The binder covers a patch of a DUF2622 domain-containing protein from Winslowiella where a helix lies beside a strand and its adjoining loops. The helix presents a tyrosine, a leucine, a histidine and several acidic side chains. Next to it lie another tyrosine, more leucines and a lysine. The starting design, a minibinder of 92 residues, meets this mixed surface mainly with its third, fourth and fifth helices.

Target sequence: MANFTVRIELNQATYDDLERLHDLLLAAGYSNLIEDISGTRFYLPLKEYVLASNSSAQQVLKQVERIAASVRPDPKILVTEAVSRCWLLAER

Starting binder sequence: SDERYLELFAAPIREAARRLGLPVESPDDGRPALRELARLLKRKGISAPATVNEYYKAVESDPELLDAFQEAGGFFDVMRAFKRLSTAELSQ

Folding the sequences together gives this model.
Amino acid sequence: MANFTVRIELNQATYDDLERLHDLLLAAGYSNLIEDISGTRFYLPLKEYVLASNSSAQQVLKQVERIAASVRPDPKILVTEAVSRCWLLAER
Amino acid sequence: SDERYLELFAAPIREAARRLGLPVESPDDGRPALRELARLLKRKGISAPATVNEYYKAVESDPELLDAFQEAGGFFDVMRAFKRLSTAELSQ
């Protein structure tokens, strides 16, 4: 089980494009919230998502590319398998 | 005036909070954050009500503004509330 952080940039997206991407990613098991050890949830920066999965980083990339490209062509995507994560973010 | 500007934002945020099951009648339920969001939008020259794409473009380049949306109830939930009110206004 690995923890992934994903950053996605859509070319010339409108708000509706961003909202559709958000809904599709949530439906696929991604979250725009990160949770600390106490169970407190924090909002990730816009266009960033997290996933806990047994998939490889390349498999996560392919899935996110398929989802993002269905919204707008030529998305820019970075998938990171995290060793540790620290943050200063707004609490939910 | 500032009070009228704040009143325009109170309804969408209260509606968003209600749909999420969050307390809407508590003094601590996000009303100070709504007030701060409205003041920040006005300070940055964004009219209220603005279109959702106008809010998104402003947030995209302004982490302070994104934080204000997150504190007010979450960027996507606040934006959905704004869309719903805008649609209701157009239906009249």

All structures and binding changes described here come from computed models, and none has been measured. Each trial edits the baseline, meaning the best design so far, and is judged against it.

## Trial 1: M79V

Swapped into the baseline, M79V is predicted to impair binding severely. The binder's Met79, in helix 5, packs against the target's Tyr15, whereas the valine variant has no reliable modelled pose. Valine is shorter and branches close to the backbone, so it may lack the reach and flexibility that let methionine settle against an aromatic ring.

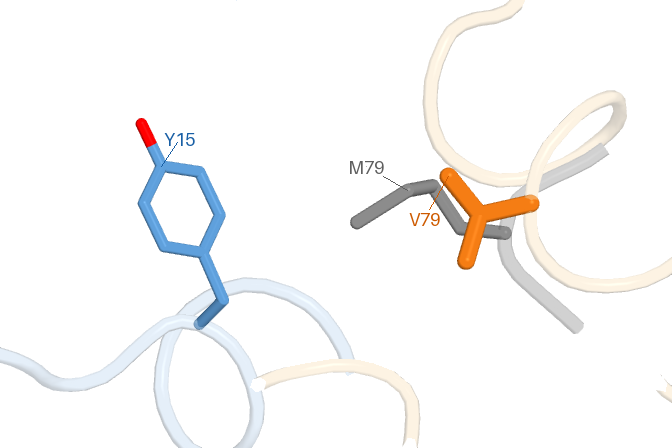
M79V beside the target's Tyr15, with the old side chain in gray, the new one in orange and target residues in blue. Here and below, any dashes link polar atoms that lie close in one sampled model; the description keeps to bonds found in a majority of the models.

## Trial 2: Q70L

The Q70L mutant looks like a large step backward in the predictions. Gln70, in binder helix 4, rests against the target's Tyr43, and with leucine there the complex cannot be placed with confidence. Leucine is similar in size but has no amide, which suggests that this position needs more than nonpolar bulk.

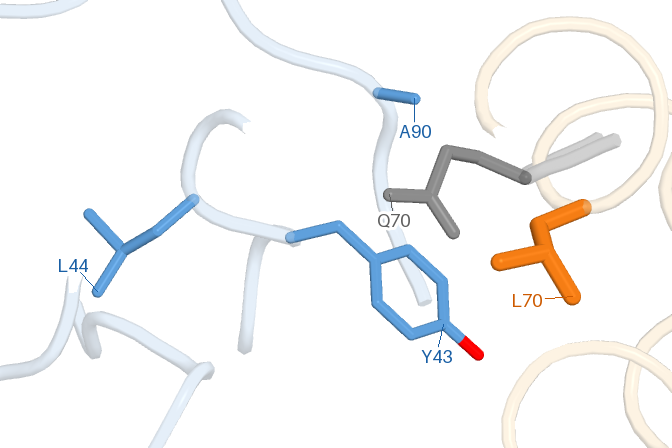
Q70L laid onto the baseline's pose, with the target's Tyr43, Leu44 and Ala90.

## Trial 3: Y56K + E60Q

The binder with Y56K + E60Q is expected to bind far less avidly than the baseline. In binder helix 3, Tyr56 packs against the target's Thr14, Tyr15, Leu18 and Leu46. Glu60 forms a salt bridge with the target's Lys47, though it also lies near the like-charged Glu9. The variant yields no dependable pose. An aromatic ring and a charge pair disappear together, so this trial cannot divide the blame.

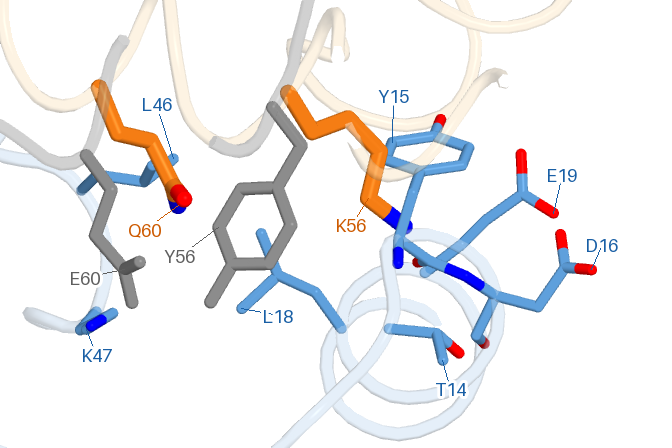
Y56K + E60Q laid onto the baseline's pose, near the target's Tyr15, Leu18, Leu46 and Lys47.

## Trial 4: E15A + E71R

Introduced together, E15A + E71R boost predicted binding. Binder position 15, in helix 1, has no lasting target contact as either glutamate or alanine. Position 71, in helix 4, only grazes the target's Ala90 before and after. Elsewhere, the binder's Asn53 stops packing against the target's Thr14.

These contacts do not explain the gain. A less negative binder might suit an acidic patch, but that is conjecture, and neither edit is tested alone. Both are carried into the new baseline.

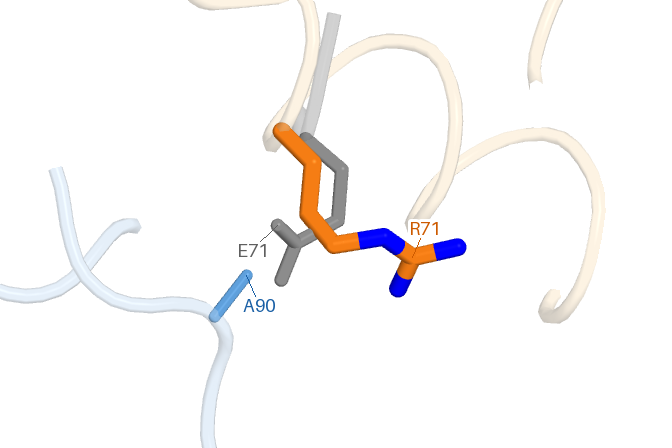
E71R beside the target's Ala90.

## Trial 5: L66N + M79K

As modelled, the L66N + M79K mutant is a major setback. Leu66, in binder helix 4, brushes the target's Leu46, while Met79 lies against the target's Tyr15. No convincing pose emerges once both become polar. Lysine has roughly methionine's length but ends in a charge that is costly to bury, and asparagine is a poor partner for leucine. Either could account for the loss.

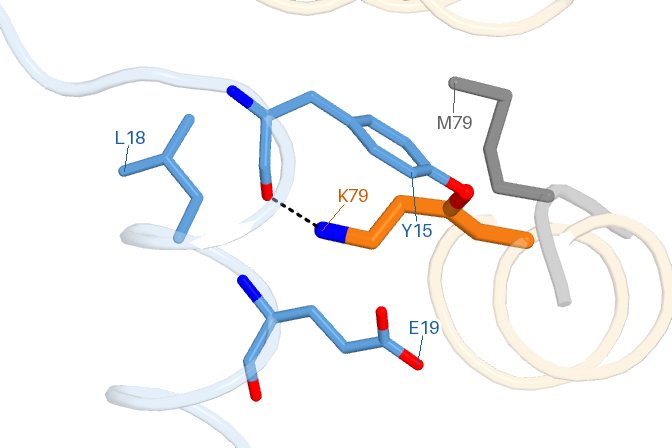
M79K with the target's Tyr15, Leu18 and Glu19.

## Trial 6: A11P + Y56F

With A11P + Y56F, the binder should, by computation, hold the target much less avidly than the baseline does. Ala11, in binder helix 1, makes no persistent target contact, whereas Tyr56 sits among the target's Thr14, Tyr15, Leu18 and Leu46. The variant's placement is uncertain. Proline could distort the helix, and phenylalanine lacks tyrosine's hydroxyl, but their effects are not separated here.

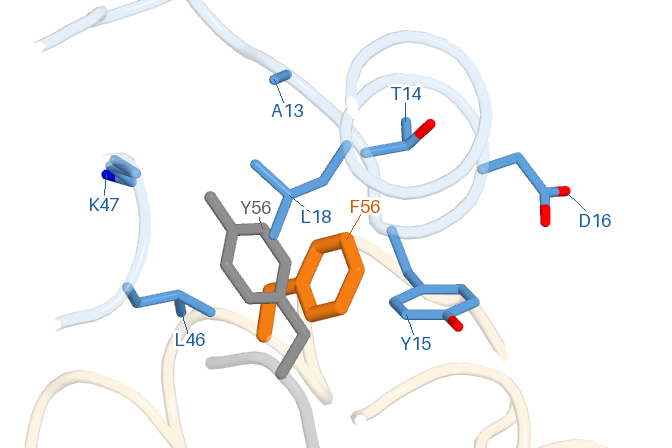
Y56F laid onto the baseline's pose, among the target's Thr14, Tyr15, Leu18 and Leu46.

## Trial 7: Y56F + Q70E

Placed in the baseline, Y56F + Q70E weaken predicted binding. The binder's Phe56 still packs against the target's Thr14, Tyr15 and Leu18 but loses Leu46. Glu70 gives up glutamine's packing on the target's Tyr43 and hydrogen-bonds to the backbone of Leu46 instead. Phenylalanine at 56 is therefore compatible with a defined pose, which casts suspicion on the proline of trial 6 without proving it responsible.

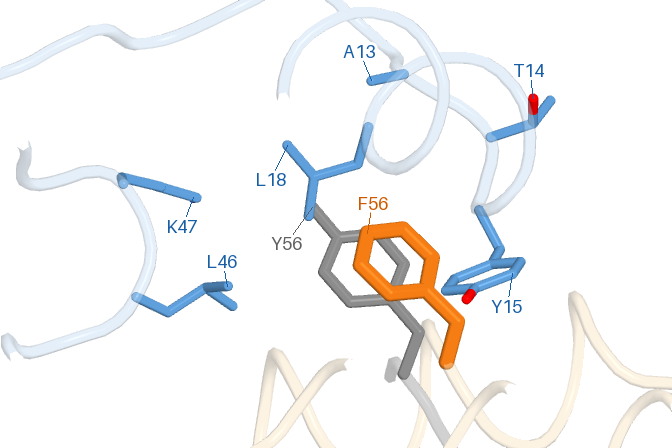
Y56F with the target's Thr14, Tyr15, Leu18 and Leu46.

## Trial 8: Q70F

The Q70F mutant appears to be a steep decline in the model. The binder's Gln70 packs against the target's Tyr43, and although an aromatic ring might seem a natural partner for that tyrosine, the variant finds no trustworthy pose. Leucine also fares badly here, so the likelier common cause is the missing polar group, perhaps compounded by the ring's bulk.

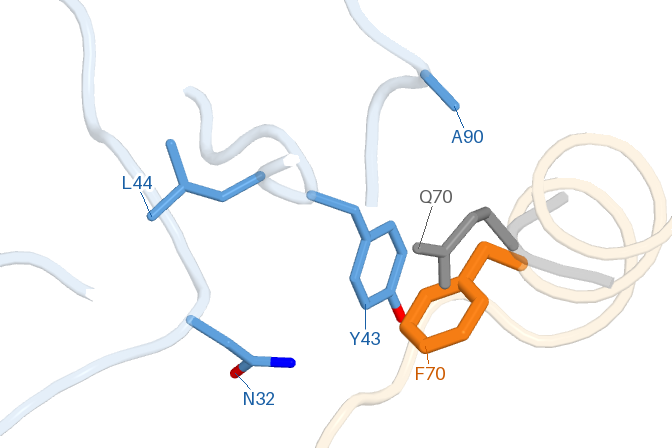
Q70F laid onto the baseline's pose, near the target's Asn32, Tyr43, Leu44 and Ala90.

## Trial 9: A50D

The binder with A50D is predicted to bind much less tightly than the baseline. Ala50, in binder helix 3, has no regular contact with the target, yet aspartate leaves the complex without a well-defined pose. No lost contact at this position explains the result. The added charge may disturb the binder's own packing or disfavor its approach to an acidic surface.

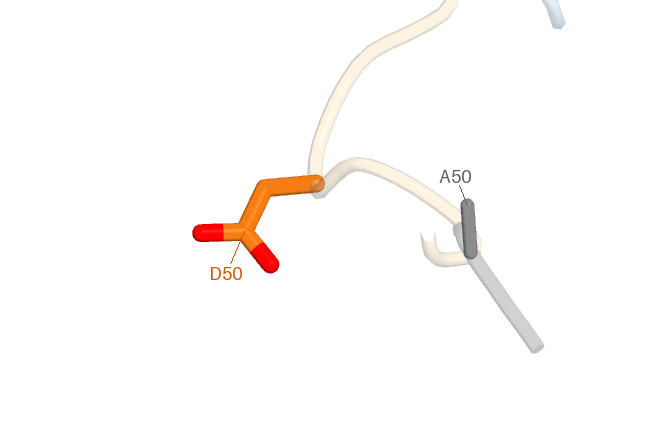
A50D laid onto the baseline's pose, with no target residue close enough to be drawn.

## Trial 10: N53L + G73A

Built into the baseline, N53L + G73A sharply reduce computed binding. Asn53, in binder helix 3, hydrogen-bonds to the backbone of the target's Tyr15. Gly73, in the loop between helices 4 and 5, uses its own backbone to bond to the target's Tyr43. The variant cannot be positioned reliably. Leucine has no amide to make the first bond, and alanine may restrict the turn behind the second, but neither edit is isolated.

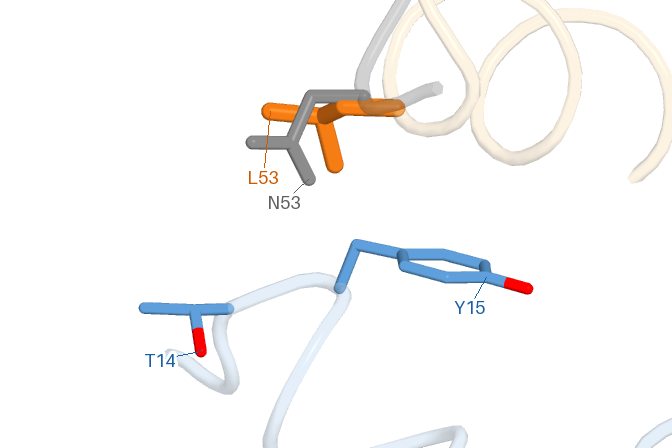
N53L beside the target's Thr14 and Tyr15.

## Trial 11: Q70E

The Q70E mutant looks like a step backward in predicted affinity. The binder's Glu70 packs against the target's Tyr43 just as glutamine does, so the penalty seems to be chemical: the shape is nearly the same, but a neutral amide that can donate hydrogen bonds becomes a charged acceptor. This edit alone costs about as much as the pair in trial 7, leaving the effect of Y56F unclear.

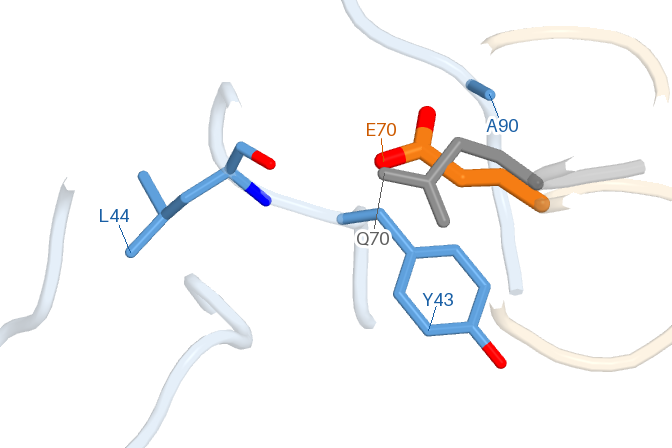
Q70E with the target's Tyr43, Leu44 and Ala90.

## Trial 12: Y56K

The binder with Y56K should bind far more weakly than the baseline, according to the model. Tyr56 lays a broad ring against the target's Thr14, Tyr15, Leu18 and Leu46, and with lysine no credible pose remains. A thin, charged chain probably covers this largely nonpolar patch poorly. Y56K could thus account for the loss in trial 3, while E60Q remains untested alone.

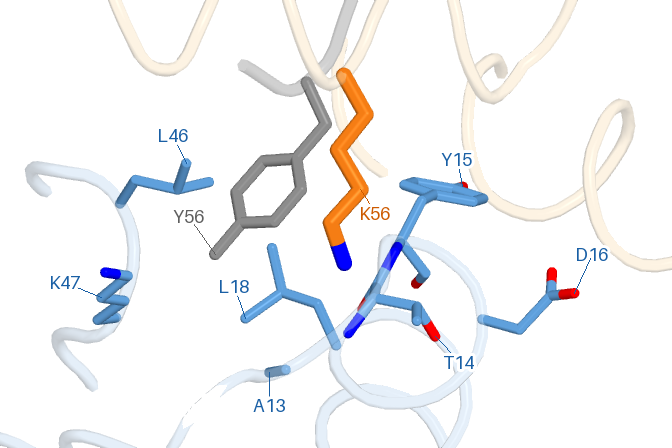
Y56K laid onto the baseline's pose, among the target's Thr14, Tyr15, Leu18 and Leu46.

## Trial 13: T51A

Swapped into the baseline, T51A greatly strengthens predicted binding. Neither threonine nor alanine at this position in binder helix 3 steadily touches the target, but contacts shift elsewhere. The binder's Asn53 regains its packing on the target's Thr14, and Gln70 gains a hydrogen bond to the backbone of the target's Leu44. Meanwhile, Tyr56 loses Thr14 and Leu46, and the binder's Phe76 also loses Leu46.

The effect appears to be indirect. Alanine favors helices more than threonine does, and it may let helix 3 settle into a better position. T51A joins E15A + E71R in the baseline.

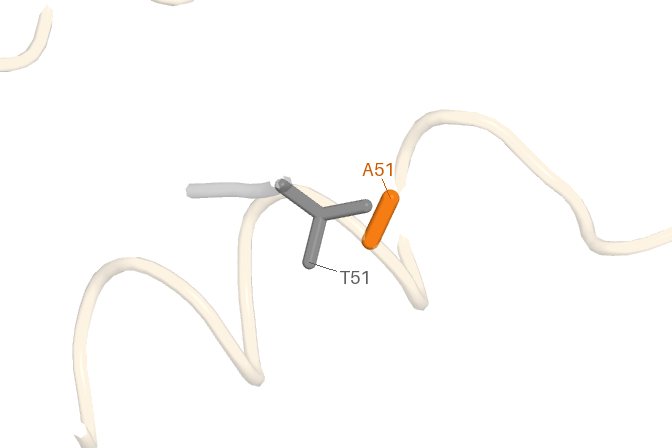
T51A, with no target residue close enough to be drawn.

## Trial 14: F76L

In the predictions, the F76L mutant loses ground. Phe76, in binder helix 5, spans the target's Tyr15, Leu18, Glu19 and His22, while leucine keeps only Tyr15 and His22. The binder's Gln70 also slips off the target's Tyr43, and Phe75 off Tyr15. Leucine seems to cover less of the target helix while offering no new interaction in return.

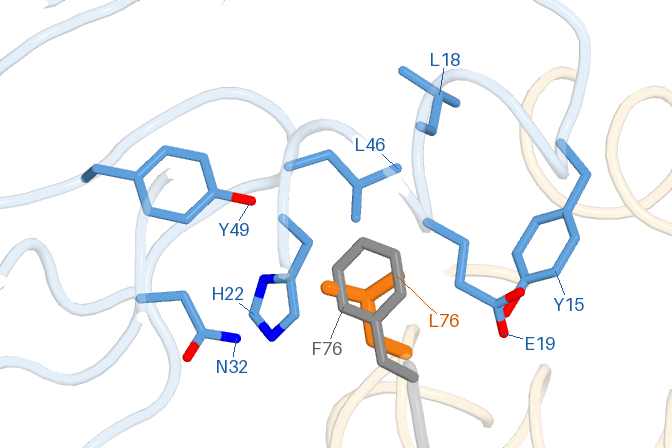
F76L facing the target's Tyr15, Leu18, Glu19 and His22.

## Trial 15: G74F

The binder with G74F is expected to bind much less avidly than the baseline. Gly74, in the binder loop before helix 5, just skims the target's Tyr43. Phenylalanine there packs against the target's His22, Asn32 and Tyr43, and Phe76 regains Leu46.

However, the binder's Leu66 loses its packing on Leu46, and Gln70 loses both Tyr43 and the bond to the Leu44 backbone. The ring probably wedges helix 4 away from the target, so that its new contacts come at the expense of more useful ones.

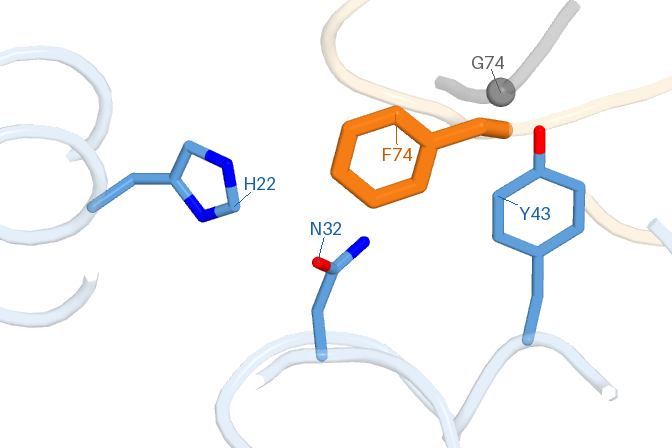
G74F with the target's His22, Asn32 and Tyr43.

## Trial 16: Q70L

Tried in the present baseline, Q70L again impairs predicted binding severely. This time a pose is available. The binder's Leu70 packs against the target's Tyr43 and Ala90, and Tyr56 recovers Thr14, but glutamine's hydrogen bond to the Leu44 backbone is gone. Extra packing apparently cannot replace the amide. That bond may be only part of the reason, since glutamine is also preferred in earlier baselines that do not show it.

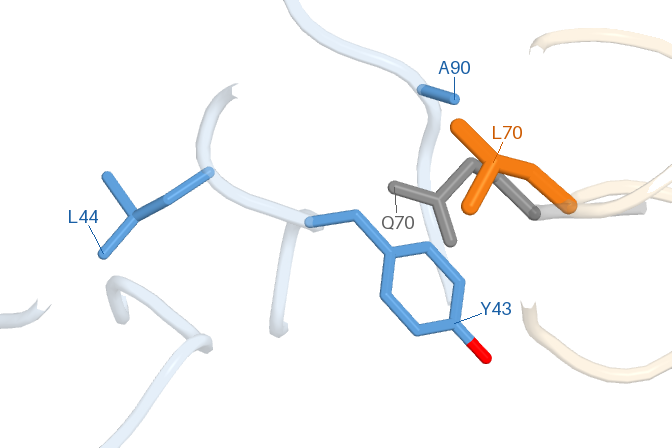
Q70L with the target's Tyr43, Leu44 and Ala90.

## Trial 17: F76N

The F76N mutant looks about level with the baseline in computed binding. Asparagine gives up the ring's contacts with the target's Tyr15, Leu18 and Glu19, and the binder's Phe75 loses Tyr15. Yet Asn76 keeps His22 and forms a hydrogen bond to the target's Asn32. That bond may offset the lost packing, which would explain why asparagine fares better than leucine. With no clear gain, the baseline retains Phe76.

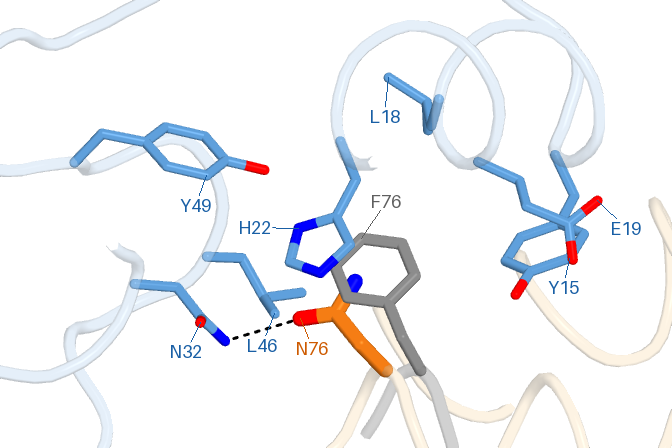
F76N near the target's Tyr15, Leu18, Glu19, His22 and Asn32.

## Trial 18: N53A

The binder with N53A is predicted to bind less avidly than the baseline. Asn53 packs against the target's Thr14 and hydrogen-bonds to the backbone of Tyr15, whereas alanine makes no sustained contact. With no other contact changes reported, the loss points to the asparagine itself, whose short polar side chain seems well matched to the exposed backbone at the start of the target helix.

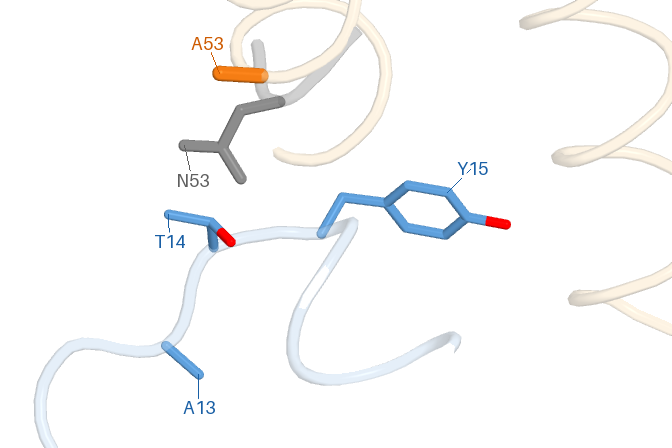
N53A beside the target's Ala13, Thr14 and Tyr15.

## Trial 19: G74A + F76Y

Added to the baseline, G74A + F76Y markedly lower predicted affinity. The binder's Ala74 packs against the target's Tyr43 and bonds to it through its backbone, while the Gly73 bond and Gln70 packing on that tyrosine are lost. Tyr76 keeps the target's Tyr15, Glu19 and His22 but trades Leu18 for Leu46, and the binder's Phe75 loses Tyr15. As in trial 15, a side chain at 74 may disturb the loop, though the new hydroxyl at 76 could also be responsible.

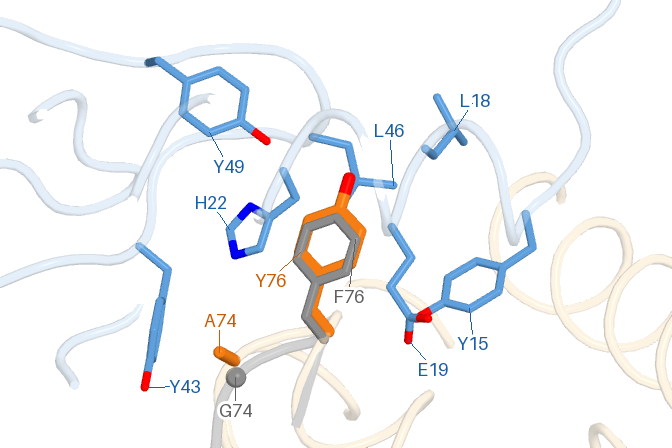
G74A + F76Y with the target's Tyr15, Leu18, Glu19, His22, Tyr43 and Leu46.

## What the target asks of a binder

The best design is the baseline from trial 13, carrying E15A + T51A + E71R. Its modelled interface is well defined, and it is predicted to bind far better than the starting design.

Final binder sequence: SDERYLELFAAPIRAAARRLGLPVESPDDGRPALRELARLLKRKGISAPAAVNEYYKAVESDPELLDAFQRAGGFFDVMRAFKRLSTAELSQ

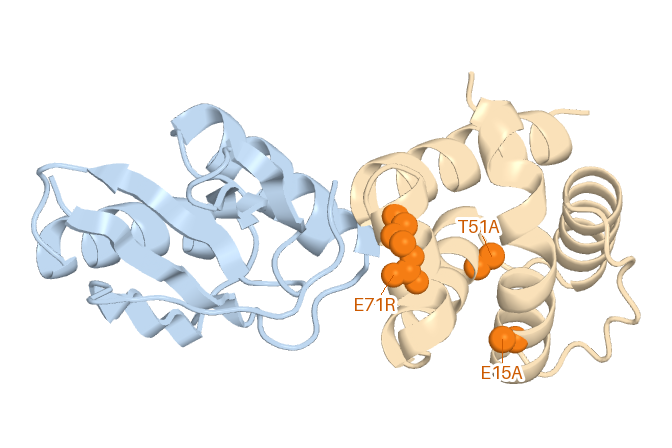
The final complex, with the target in pale blue, the binder in pale orange and side chains that differ from the start as orange spheres.

The predictions favor a nonpolar cradle for the target's Tyr15, built from the binder's Val52, Tyr56, Phe75, Phe76 and Met79, with Leu66 and Phe75 covering the target's Leu46. Position 56 suits an aromatic ring and position 79 a long, uncharged chain. Position 76 accepts either phenylalanine's broad packing or asparagine's bond to the target's Asn32.

Around this core, the models favor neutral amides that reach the target's backbone: Asn53 to Tyr15, and Gln70 to Leu44. Glycines at 73 and 74 appear to suit the loop that passes the target's Tyr43. Complementary charges complete the rim, with the binder's Arg80 and Lys83 meeting the target's Asp16, Glu19 and Asp23, and Glu60 meeting Lys47, although no trial isolates these pairs.

The predictions disfavor lysine at 56, valine at 79, leucine at 76, alanine at 53, bulk at 74, and nonpolar or acidic replacements at 70. They also favor alanine at 50 and 51, which make no steady target contact. The retained edits all lie outside the main contacts, so the modelled gains come from keeping the interface side chains and adjusting the binder around them.